# An antibody Fv against a PepSY domain, mutation by mutation

The starting design was an antibody Fv aimed at a PepSY domain-containing protein from Alphaproteobacteria.

Target sequence: MLAADEHDDVLKAIKRGELMSYAKIKRIAESKLNGVVVGQQLRRTNRGWQYDLRIRRKDGKVLVAIVDARTGRIVATR

Starting design: VH: EVQLVESGGGLVQPKGSLKLSCAASGFTFSSYLMNWVRQAPGKGLEWVARIRRKSRNYVTYYADSVKDRFTISRDDSQSMLYLQMNNLKTEDTAMYYCVRDGFDYWGQGTSVTVSS VL: DIQMTQSPASLSASVGETVTITCRASGNAYQFVAWFQQKQGKSPQLLVYNANTLKDGVPSRFSGSGSGTQYSLKINSLQPEDFGSYYCQHTPSRSSTFGGGTKLEIK

Predicted starting complex, target first:
């Protein structure tokens, strides 16, 4: 969701190298999980910034990938 | 369902005042930054003002075109958003929309006409 | 504040065609860009946010793209219900800026 409330915090984090751009995160996750992102939420956690991505796989299943926003590493799926 | 319902528009003379209201329902109003957006007849969208949520100290921001004339406020206990408009000008004539942060829900708008 | 220059201001197209609407940001918008549809007499409706994420319920013939200063909304296989006005938007914390709009009319 494009939200004014978090814009400056997210921009500051991007400039400090604390998170990747969403475009890059999306490409990484789609490549690694062989699917298409159909929903996203960026969250600030005590471990840093985290994306919750809803990904539709080619078999039609939708999974949620928890992605470290700094590194693009997939931390969990469910 | 999320609903935003504006009211308080009408016809007013230049240099007059008007207070708009927006009743919110179907979501936790106090958790959202809120906006006013206007649209002059036949023209595009213009952002007017916003007010942040309580955890952001209710900080407000205004478009330059309305600064020092308009005041945005909120009442979280009643889930109400307000826009006090003072020293109105003909160029303030527009439909005024109440809009939730994320811009995913808009009210139907309330019409303000500033004319002699 | 970042200004959004939207083009074209108006566009005439037939049902079934593909159209593209663009916005140029006066500085890097970091993909904090949204696209809205407004039908005459109605409130705007969010189509795309974060440059390329389609809002739930929006038909897949709509897509957003772009980075840096260049952003686009593409509409494949136009349908009768797609005619209306379109706006891009950038929303930093202290302000919001809309593009000037694009009126999409049936040819």
């Amino acid at each position: 969701m494009l939200a004014a409330d978090e814009h400056d915090d997210v921009l500051k984090a991007i400039k400090r190298g604390e998170l990747m751009s969403y475009a890059k995160i999306k490409r990484i996750a789609e490549s690694k999980l062989n699917g298409v992102v159909v929903g996203q939420q960026l969250r600030r956690t005590n471990r840093g910034w985290q994306y919750d991505l809803r990904i539709r796989r080619k078999d039609g299943k939708v999974l949620v990938a928890i992605v470290d926003a700094r590194t693009g590493r997939i931390v969990a799926t469910r | 369902e999320v609903q935003l319902v504006e009211s308080g528009g009408g016809l007013v003379q230049p240099k007059g005042s008007l207070k708009l209201s927006c009743a919110a329902s179907g979501f936790t109003f106090s958790s959202y930054l809120m906006n006013w957006v206007r649209q002059a007849p036949g023209k595009g969208l213009e952002w007017v003002a916003r007010i942040r949520r309580k955890s952001r100290n209710y900080v407000t921001y205004y478009a330059d075109s309305v600064k020092d004339r308009f005041t945005i406020s909120r009442d979280d206990s009643q889930s109400m958003l307000y826009l006090q408009m003072n020293n109105l000008k003909t160029e303030d004539t527009a439909m005024y929309y109440c809009v939730r942060d994320g811009f995913d829900y808009w009210g139907q708008g309330t019409s303000v006409t500033v004319s002699s | 504040d970042i200004q959004m220059t939207q083009s074209p201001a108006s566009l005439s197209a037939s049902v079934g065609e593909t159209v593209t609407i663009t916005c140029r940001a006066s500085g890097n918008a970091y993909q904090f860009v949204a696209w809205f549809q407004q039908k005459q007499g109605k409130s705007p409706q969010l189509l795309v946010y974060n440059a390329n994420t389609l809002k739930d319920g929006v038909p897949s013939r709509f897509s957003g793209s772009g980075s840096g200063t260049q952003y686009s909304l593409k509409i494949n296989s136009l349908q009768p219900e797609d005619f209306g006005s379109y706006y891009c938007q950038h929303t930093p914390s202290r302000s919001s800026t809309f593009g000037g709009g694009t009126k999409l009319e049936i040819k």

The Fv sat over the target's N-terminus and first helix. Heavy-chain R52, R53 and R56 formed salt bridges with target D5, while light-chain Y30 and F32 covered a largely hydrophobic patch that included target L2, V10, L11 and I14. Numbering is sequential along each chain.

All structures and binding outcomes here were computed rather than measured.

## Light-chain F32Q

F32Q was predicted to lower affinity sharply. The phenylalanine had packed against target L2, H7 and V10, and without it no reliable pose emerged. A flexible, polar glutamine was probably a poor substitute for a broad nonpolar ring.

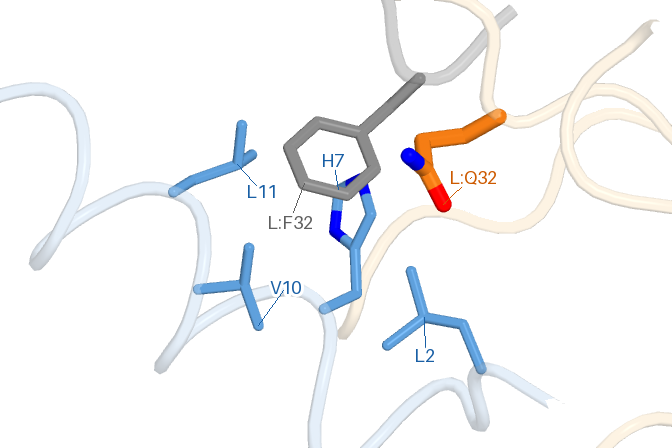
Light-chain F32Q beside target L2, H7, V10 and L11, with the old side chain gray, the new one orange and target residues blue. The close-ups each come from a single predicted structure, whose polar contacts are dashed; the discussion ignores those that don't recur across predictions.

## Heavy-chain R53L

All told, the R53L mutant was expected to bind far more weakly. The arginine had lain against target D5 and formed a salt bridge with it. Leucine cannot pair with a carboxylate, which may explain why the mutant could not be docked with confidence.

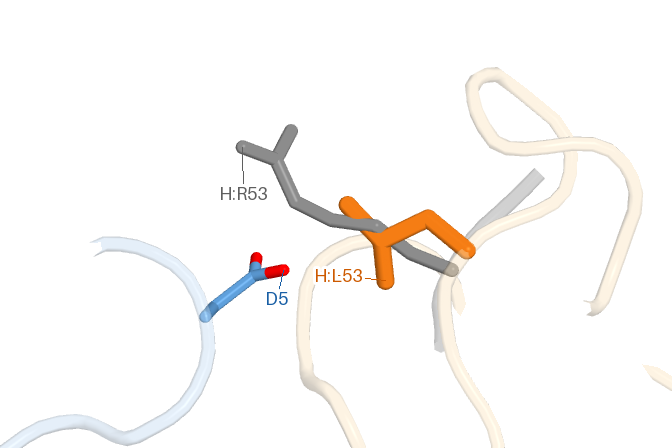
Heavy-chain R53L with target D5.

## Light-chain Y30E

Against the starting design, Y30E won on predicted binding and became the current lead. Tyrosine had rested on target L11, I14 and K15. In a shifted pose, glutamate kept the first two, reached target S21 and hydrogen-bonded to the backbone of target Y22. This new anchor apparently outweighed the loss of light-chain S93's hydrogen bonds to the target backbone.

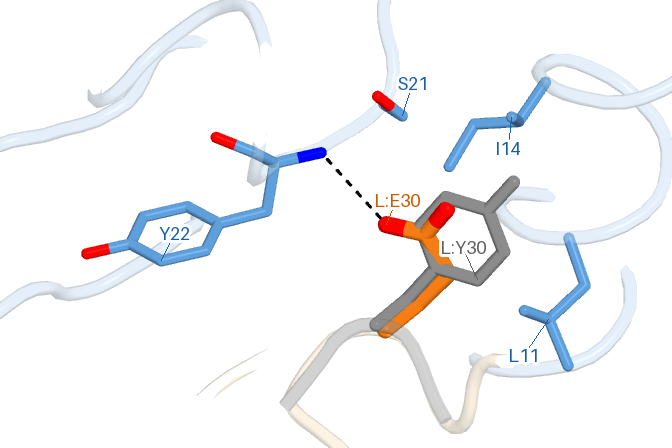
Light-chain Y30E with target L11, I14, S21 and Y22.

## Heavy-chain R52K and D101L

With R52K and D101L together, the modelled interaction was strongly disfavoured, and no trustworthy pose was found. R52 had supplied a salt bridge to target D5, and D101 had hydrogen-bonded to the target backbone, which a leucine side chain cannot do. This mutant alone could not separate the two effects.

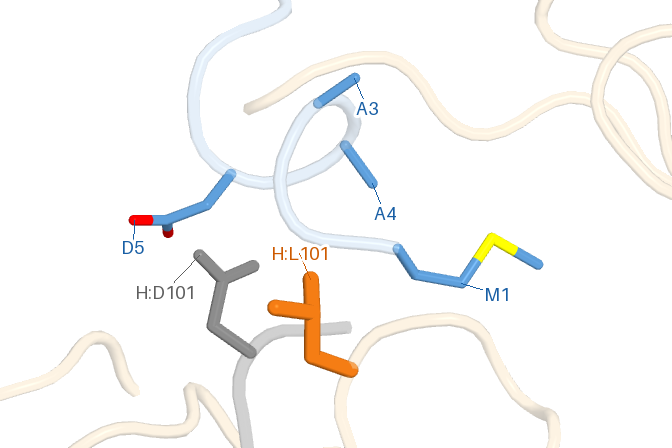
Heavy-chain D101L with target M1, A3, A4 and D5.

## Heavy-chain G102A

G102A raised predicted affinity and was carried forward. Glycine had grazed target M1 and A3, and alanine only brushed target M1, L2, A4 and H7. Nearby, light-chain L46 gained packing on target M1, while heavy-chain D101 lost some contacts. The methyl group may have filled a small space or steadied the loop, but the contacts gave no clear explanation.

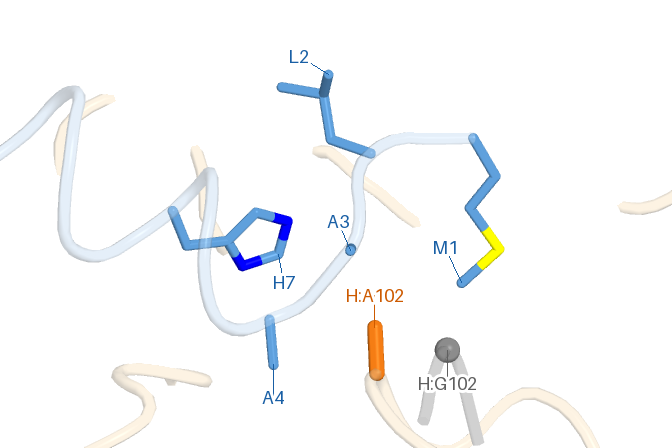
Heavy-chain G102A with target M1, L2, A3, A4 and H7.

## Heavy-chain D101V

The D101V mutant was computed to bind much more weakly than the current lead. Aspartate had packed on target A3 and hydrogen-bonded to the backbone of target A4, whereas valine yielded no dependable pose. Although similar in size, valine cannot accept that bond, so polarity seemed to matter here.

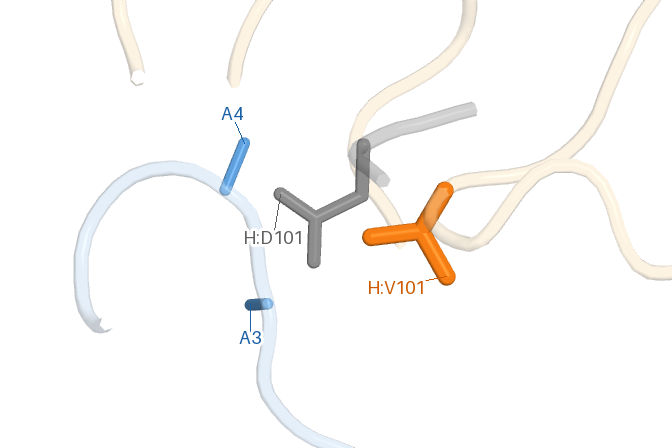
Heavy-chain D101V with target A3 and A4.

## Heavy-chain D104V

Against the current lead, D104V lost on predicted binding. Both residues packed on target M1, and heavy-chain A102 even gained a contact there, so the contacts did not account for the loss. Aspartate may have supported the loop's shape or complemented the target's positively charged amino terminus.

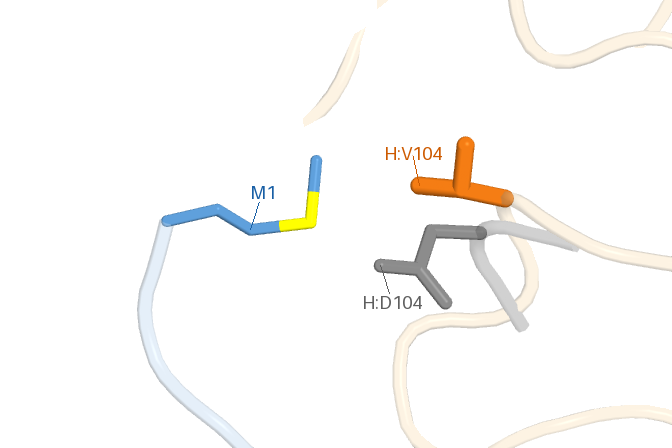
Heavy-chain D104V with target M1.

## Heavy-chain R52D

Under R52D, the predicted interaction was heavily disfavoured. The salt bridge to target D5 disappeared, the aspartate found no lasting partner, and the pose shifted, with light-chain Q31 losing its contact with target Q40. A negative charge facing this acidic helix was probably repelled.

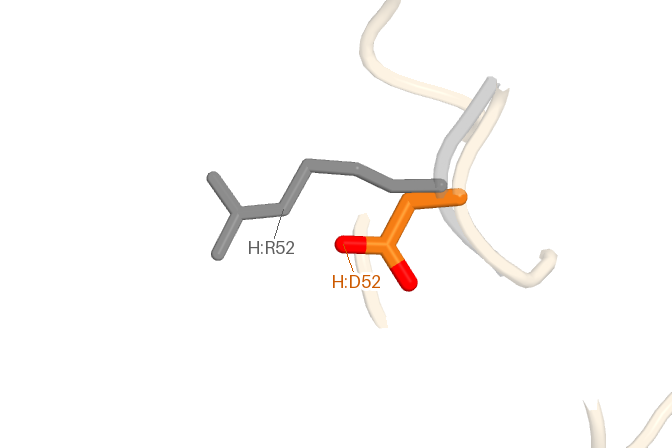
Close-up of heavy-chain R52D.

## Light-chain E30I and Q31H

Together, E30I and Q31H lowered predicted affinity steeply. Isoleucine kept the packing on target L11 and I14 but gave up glutamate's hydrogen bonds to target S21 and Y22. Histidine touched target Y51 in place of Y22 and Q40, and light-chain N50 lost its bond to target Q40. Either mutation could have contributed to the drop.

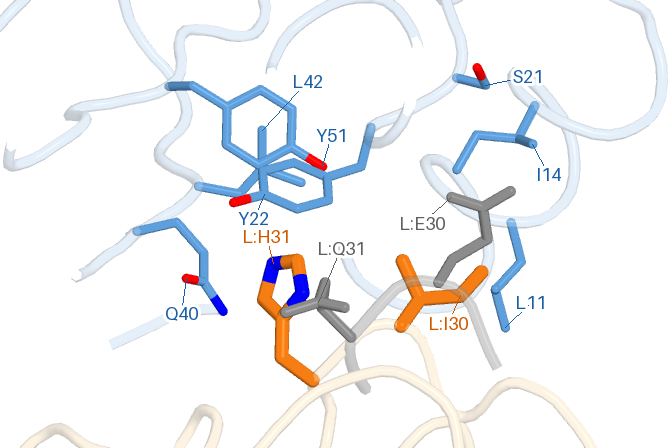
Light-chain E30I and Q31H with target L11, I14, S21, Y22, Q40, L42 and Y51.

## Light-chain N52S

All told, the N52S mutant was expected to bind about as well as the current lead, and it was not kept. Asparagine had only skimmed target G39 and Q40, and serine skimmed Q40 alone. This peripheral side chain seemed to contribute little.

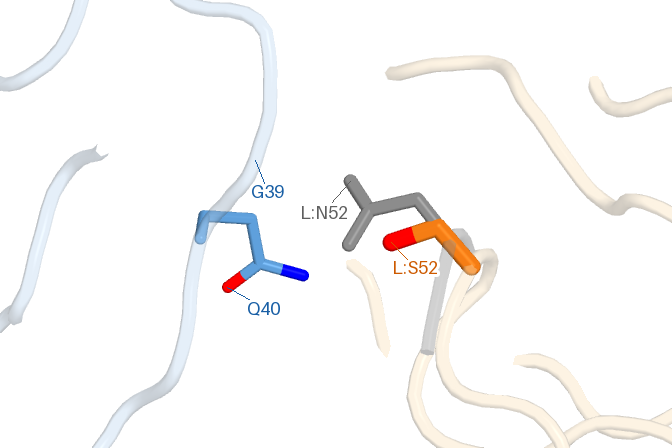
Light-chain N52S with target G39 and Q40.

## Light-chain N50Q and T91I

N50Q with T91I beat the current lead on predicted binding, and both were carried forward. Position 50 kept its backbone hydrogen bond to target Q40, while the longer glutamine also packed on target L2 and bonded to its backbone. Isoleucine traded threonine's hydrogen bonds with target H7 for packing, and heavy-chain L33 gained contact with target A4. The benefit could not be assigned to either mutation alone.

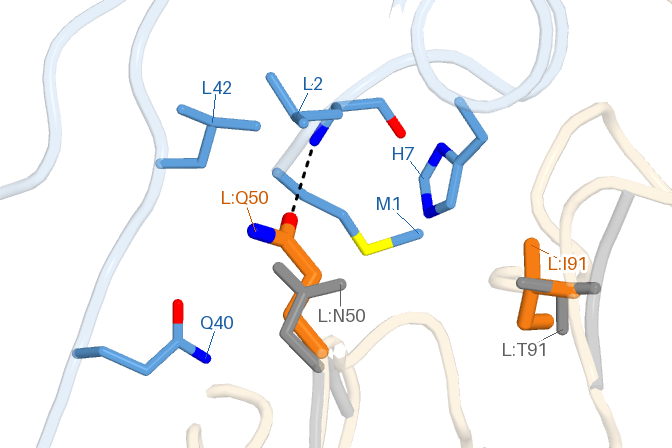
Light-chain N50Q and T91I with target M1, L2, H7, Q40 and L42.

## Light-chain A51G

Under A51G, the modelled interaction was essentially unaffected, and the current lead stayed. Alanine had made only glancing contact with target Q40 and glycine made nothing consistent, so the methyl group appeared dispensable.

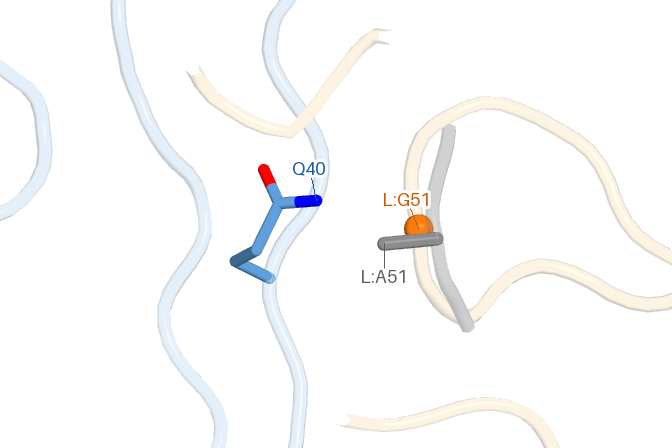
Light-chain A51G with target Q40.

## Heavy-chain D101G

D101G cut predicted affinity severely. Glycine lost the packing on target A3 and the hydrogen bond to the backbone of target A4, and new contacts elsewhere did not compensate. Leucine, valine and glycine all lacked a side-chain acceptor, suggesting that this bond was an important anchor.

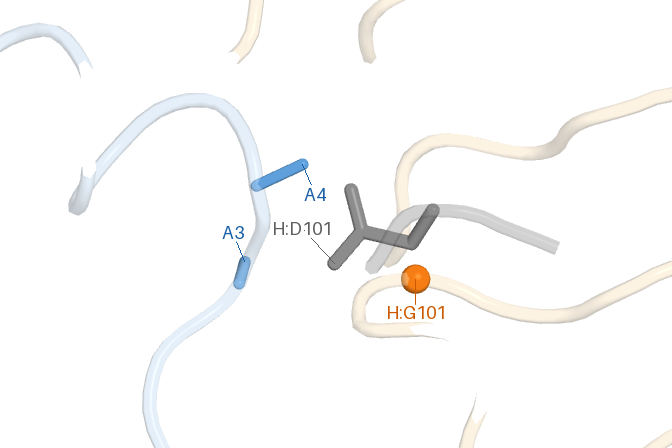
Heavy-chain D101G with target A3 and A4.

## Light-chain P92H

The P92H mutant was predicted to bind more weakly than the current lead. Proline had nestled against target H7, D8 and L11, but histidine hardly reached L11, and light-chain Q50 lost its bond to target L2. The compact, rigid proline probably fitted the helix surface better.

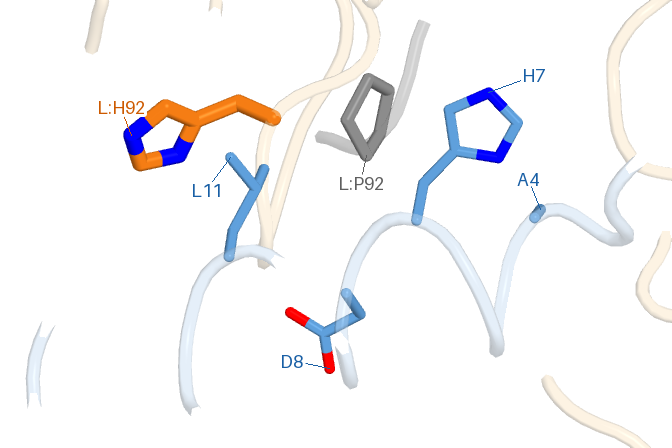
Light-chain P92H with target A4, H7, D8 and L11.

## Heavy-chain R52K

On its own, R52K roughly tied with the current lead on predicted binding and was not adopted. Arginine had formed a salt bridge with target D5 but lay near the like charge of target K12. Lysine only grazed target D5 and D8, while heavy-chain R56 picked up a bridge to D5. Positive charge here thus seemed to matter more than the exact contact, which pointed to D101L as the likelier cause of the earlier double mutant's loss.

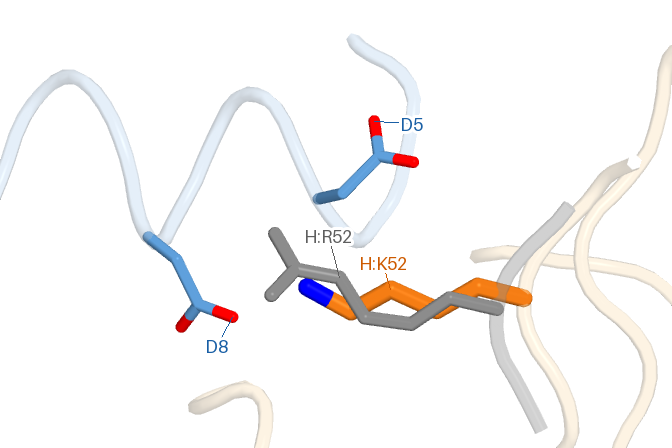
Heavy-chain R52K with target D5 and D8.

## Heavy-chain A102G and light-chain E30I

With A102G and E30I combined, the computed interaction was disfavoured. Glycine gave up alanine's packing on target A4. Isoleucine packed on target H7, L11 and I14 but made no hydrogen bonds to target S21 or Y22, and the pose shifted. Each mutation removed a residue that had earlier helped, so both may have played a part.

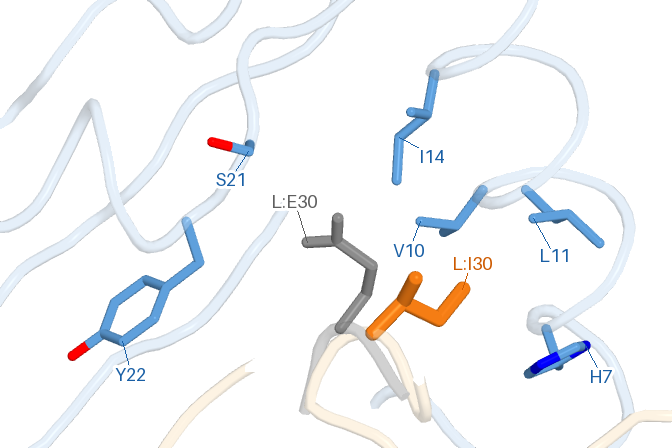
Light-chain E30I with target H7, V10, L11, I14, S21 and Y22.

## Heavy-chain L33K and light-chain Y49K

L33K and Y49K together caused a large fall in predicted affinity. K33 kept leucine's contact with target A4 and added a salt bridge to target D5, while K49 packed on target M1 as tyrosine had. However, heavy-chain A102 lost its packing on target A4, and light-chain E30 its bond to target S21. Burying charges at these nonpolar contacts may have cost more than the bridge returned, though neither lysine was tested alone.

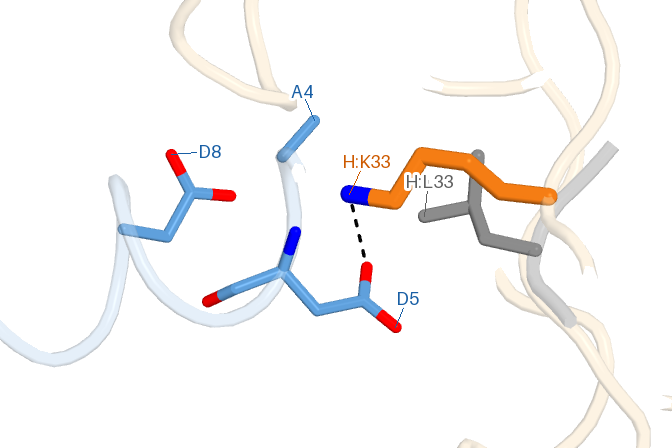
Heavy-chain L33K with target A4, D5 and D8.

## Heavy-chain A102P

All told, the A102P mutant was expected to bind far more weakly. Proline packed on target M1 and L2 instead of A4. Heavy-chain L33 also slipped off target A4, and light-chain E30 lost its bond to target S21. Proline's ring and missing backbone NH may have distorted a loop that suited alanine.

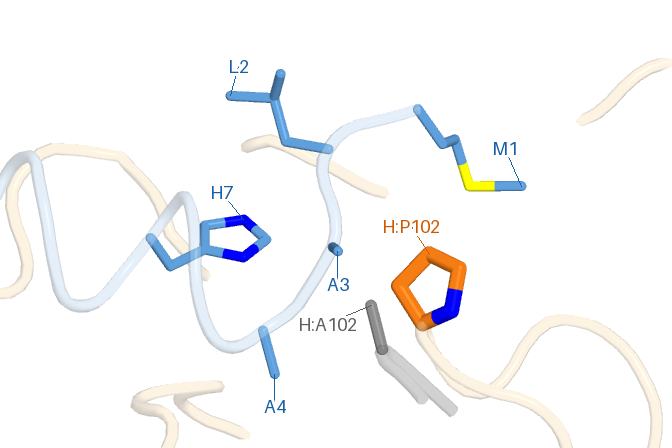
Heavy-chain A102P with target M1, L2, A3, A4 and H7.

## The resulting design

The best design carried heavy-chain G102A and light-chain Y30E, N50Q and T91I. Its interface was modelled with confidence, and its predicted binding was far better than that of the starting design.

Final design: VH: EVQLVESGGGLVQPKGSLKLSCAASGFTFSSYLMNWVRQAPGKGLEWVARIRRKSRNYVTYYADSVKDRFTISRDDSQSMLYLQMNNLKTEDTAMYYCVRDAFDYWGQGTSVTVSS VL: DIQMTQSPASLSASVGETVTITCRASGNAEQFVAWFQQKQGKSPQLLVYQANTLKDGVPSRFSGSGSGTQYSLKINSLQPEDFGSYYCQHIPSRSSTFGGGTKLEIK

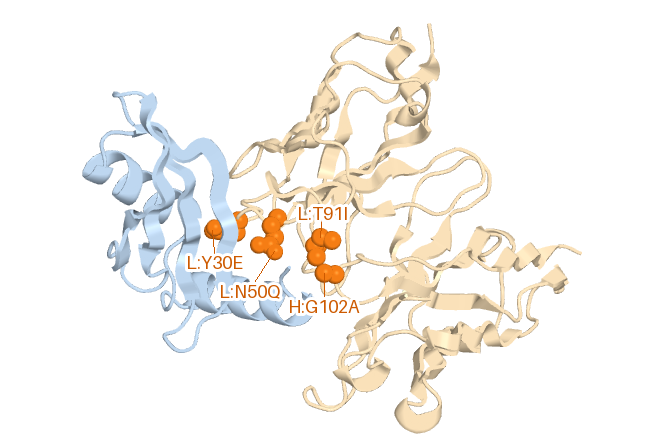
The whole final complex, with the target pale blue, the binder pale orange and side chains that differ from the start shown as orange spheres.

## What this target wants from a binder

On the heavy chain, the predictions favoured positive charge facing target D5 and D9, with arginine at 53 and arginine or lysine at 52, alongside the unmutated R56. At the target's N-terminus, they favoured D101 to bond with the backbone of A4, a small alanine at 102, and aspartate over valine at 104.

On the light chain, they favoured aromatic F32 on the hydrophobic patch, compact P92 against the helix, and E30 to hydrogen-bond with target S21 and Y22. Q50 and I91 helped as a pair, while positions 51 and 52 tolerated the small residues tried.

The predictions argued against an acid at heavy-chain 52, nonpolar replacements for hydrogen-bonding or salt-bridging anchors, proline at heavy-chain 102, and the pair of lysines at heavy-chain 33 and light-chain 49.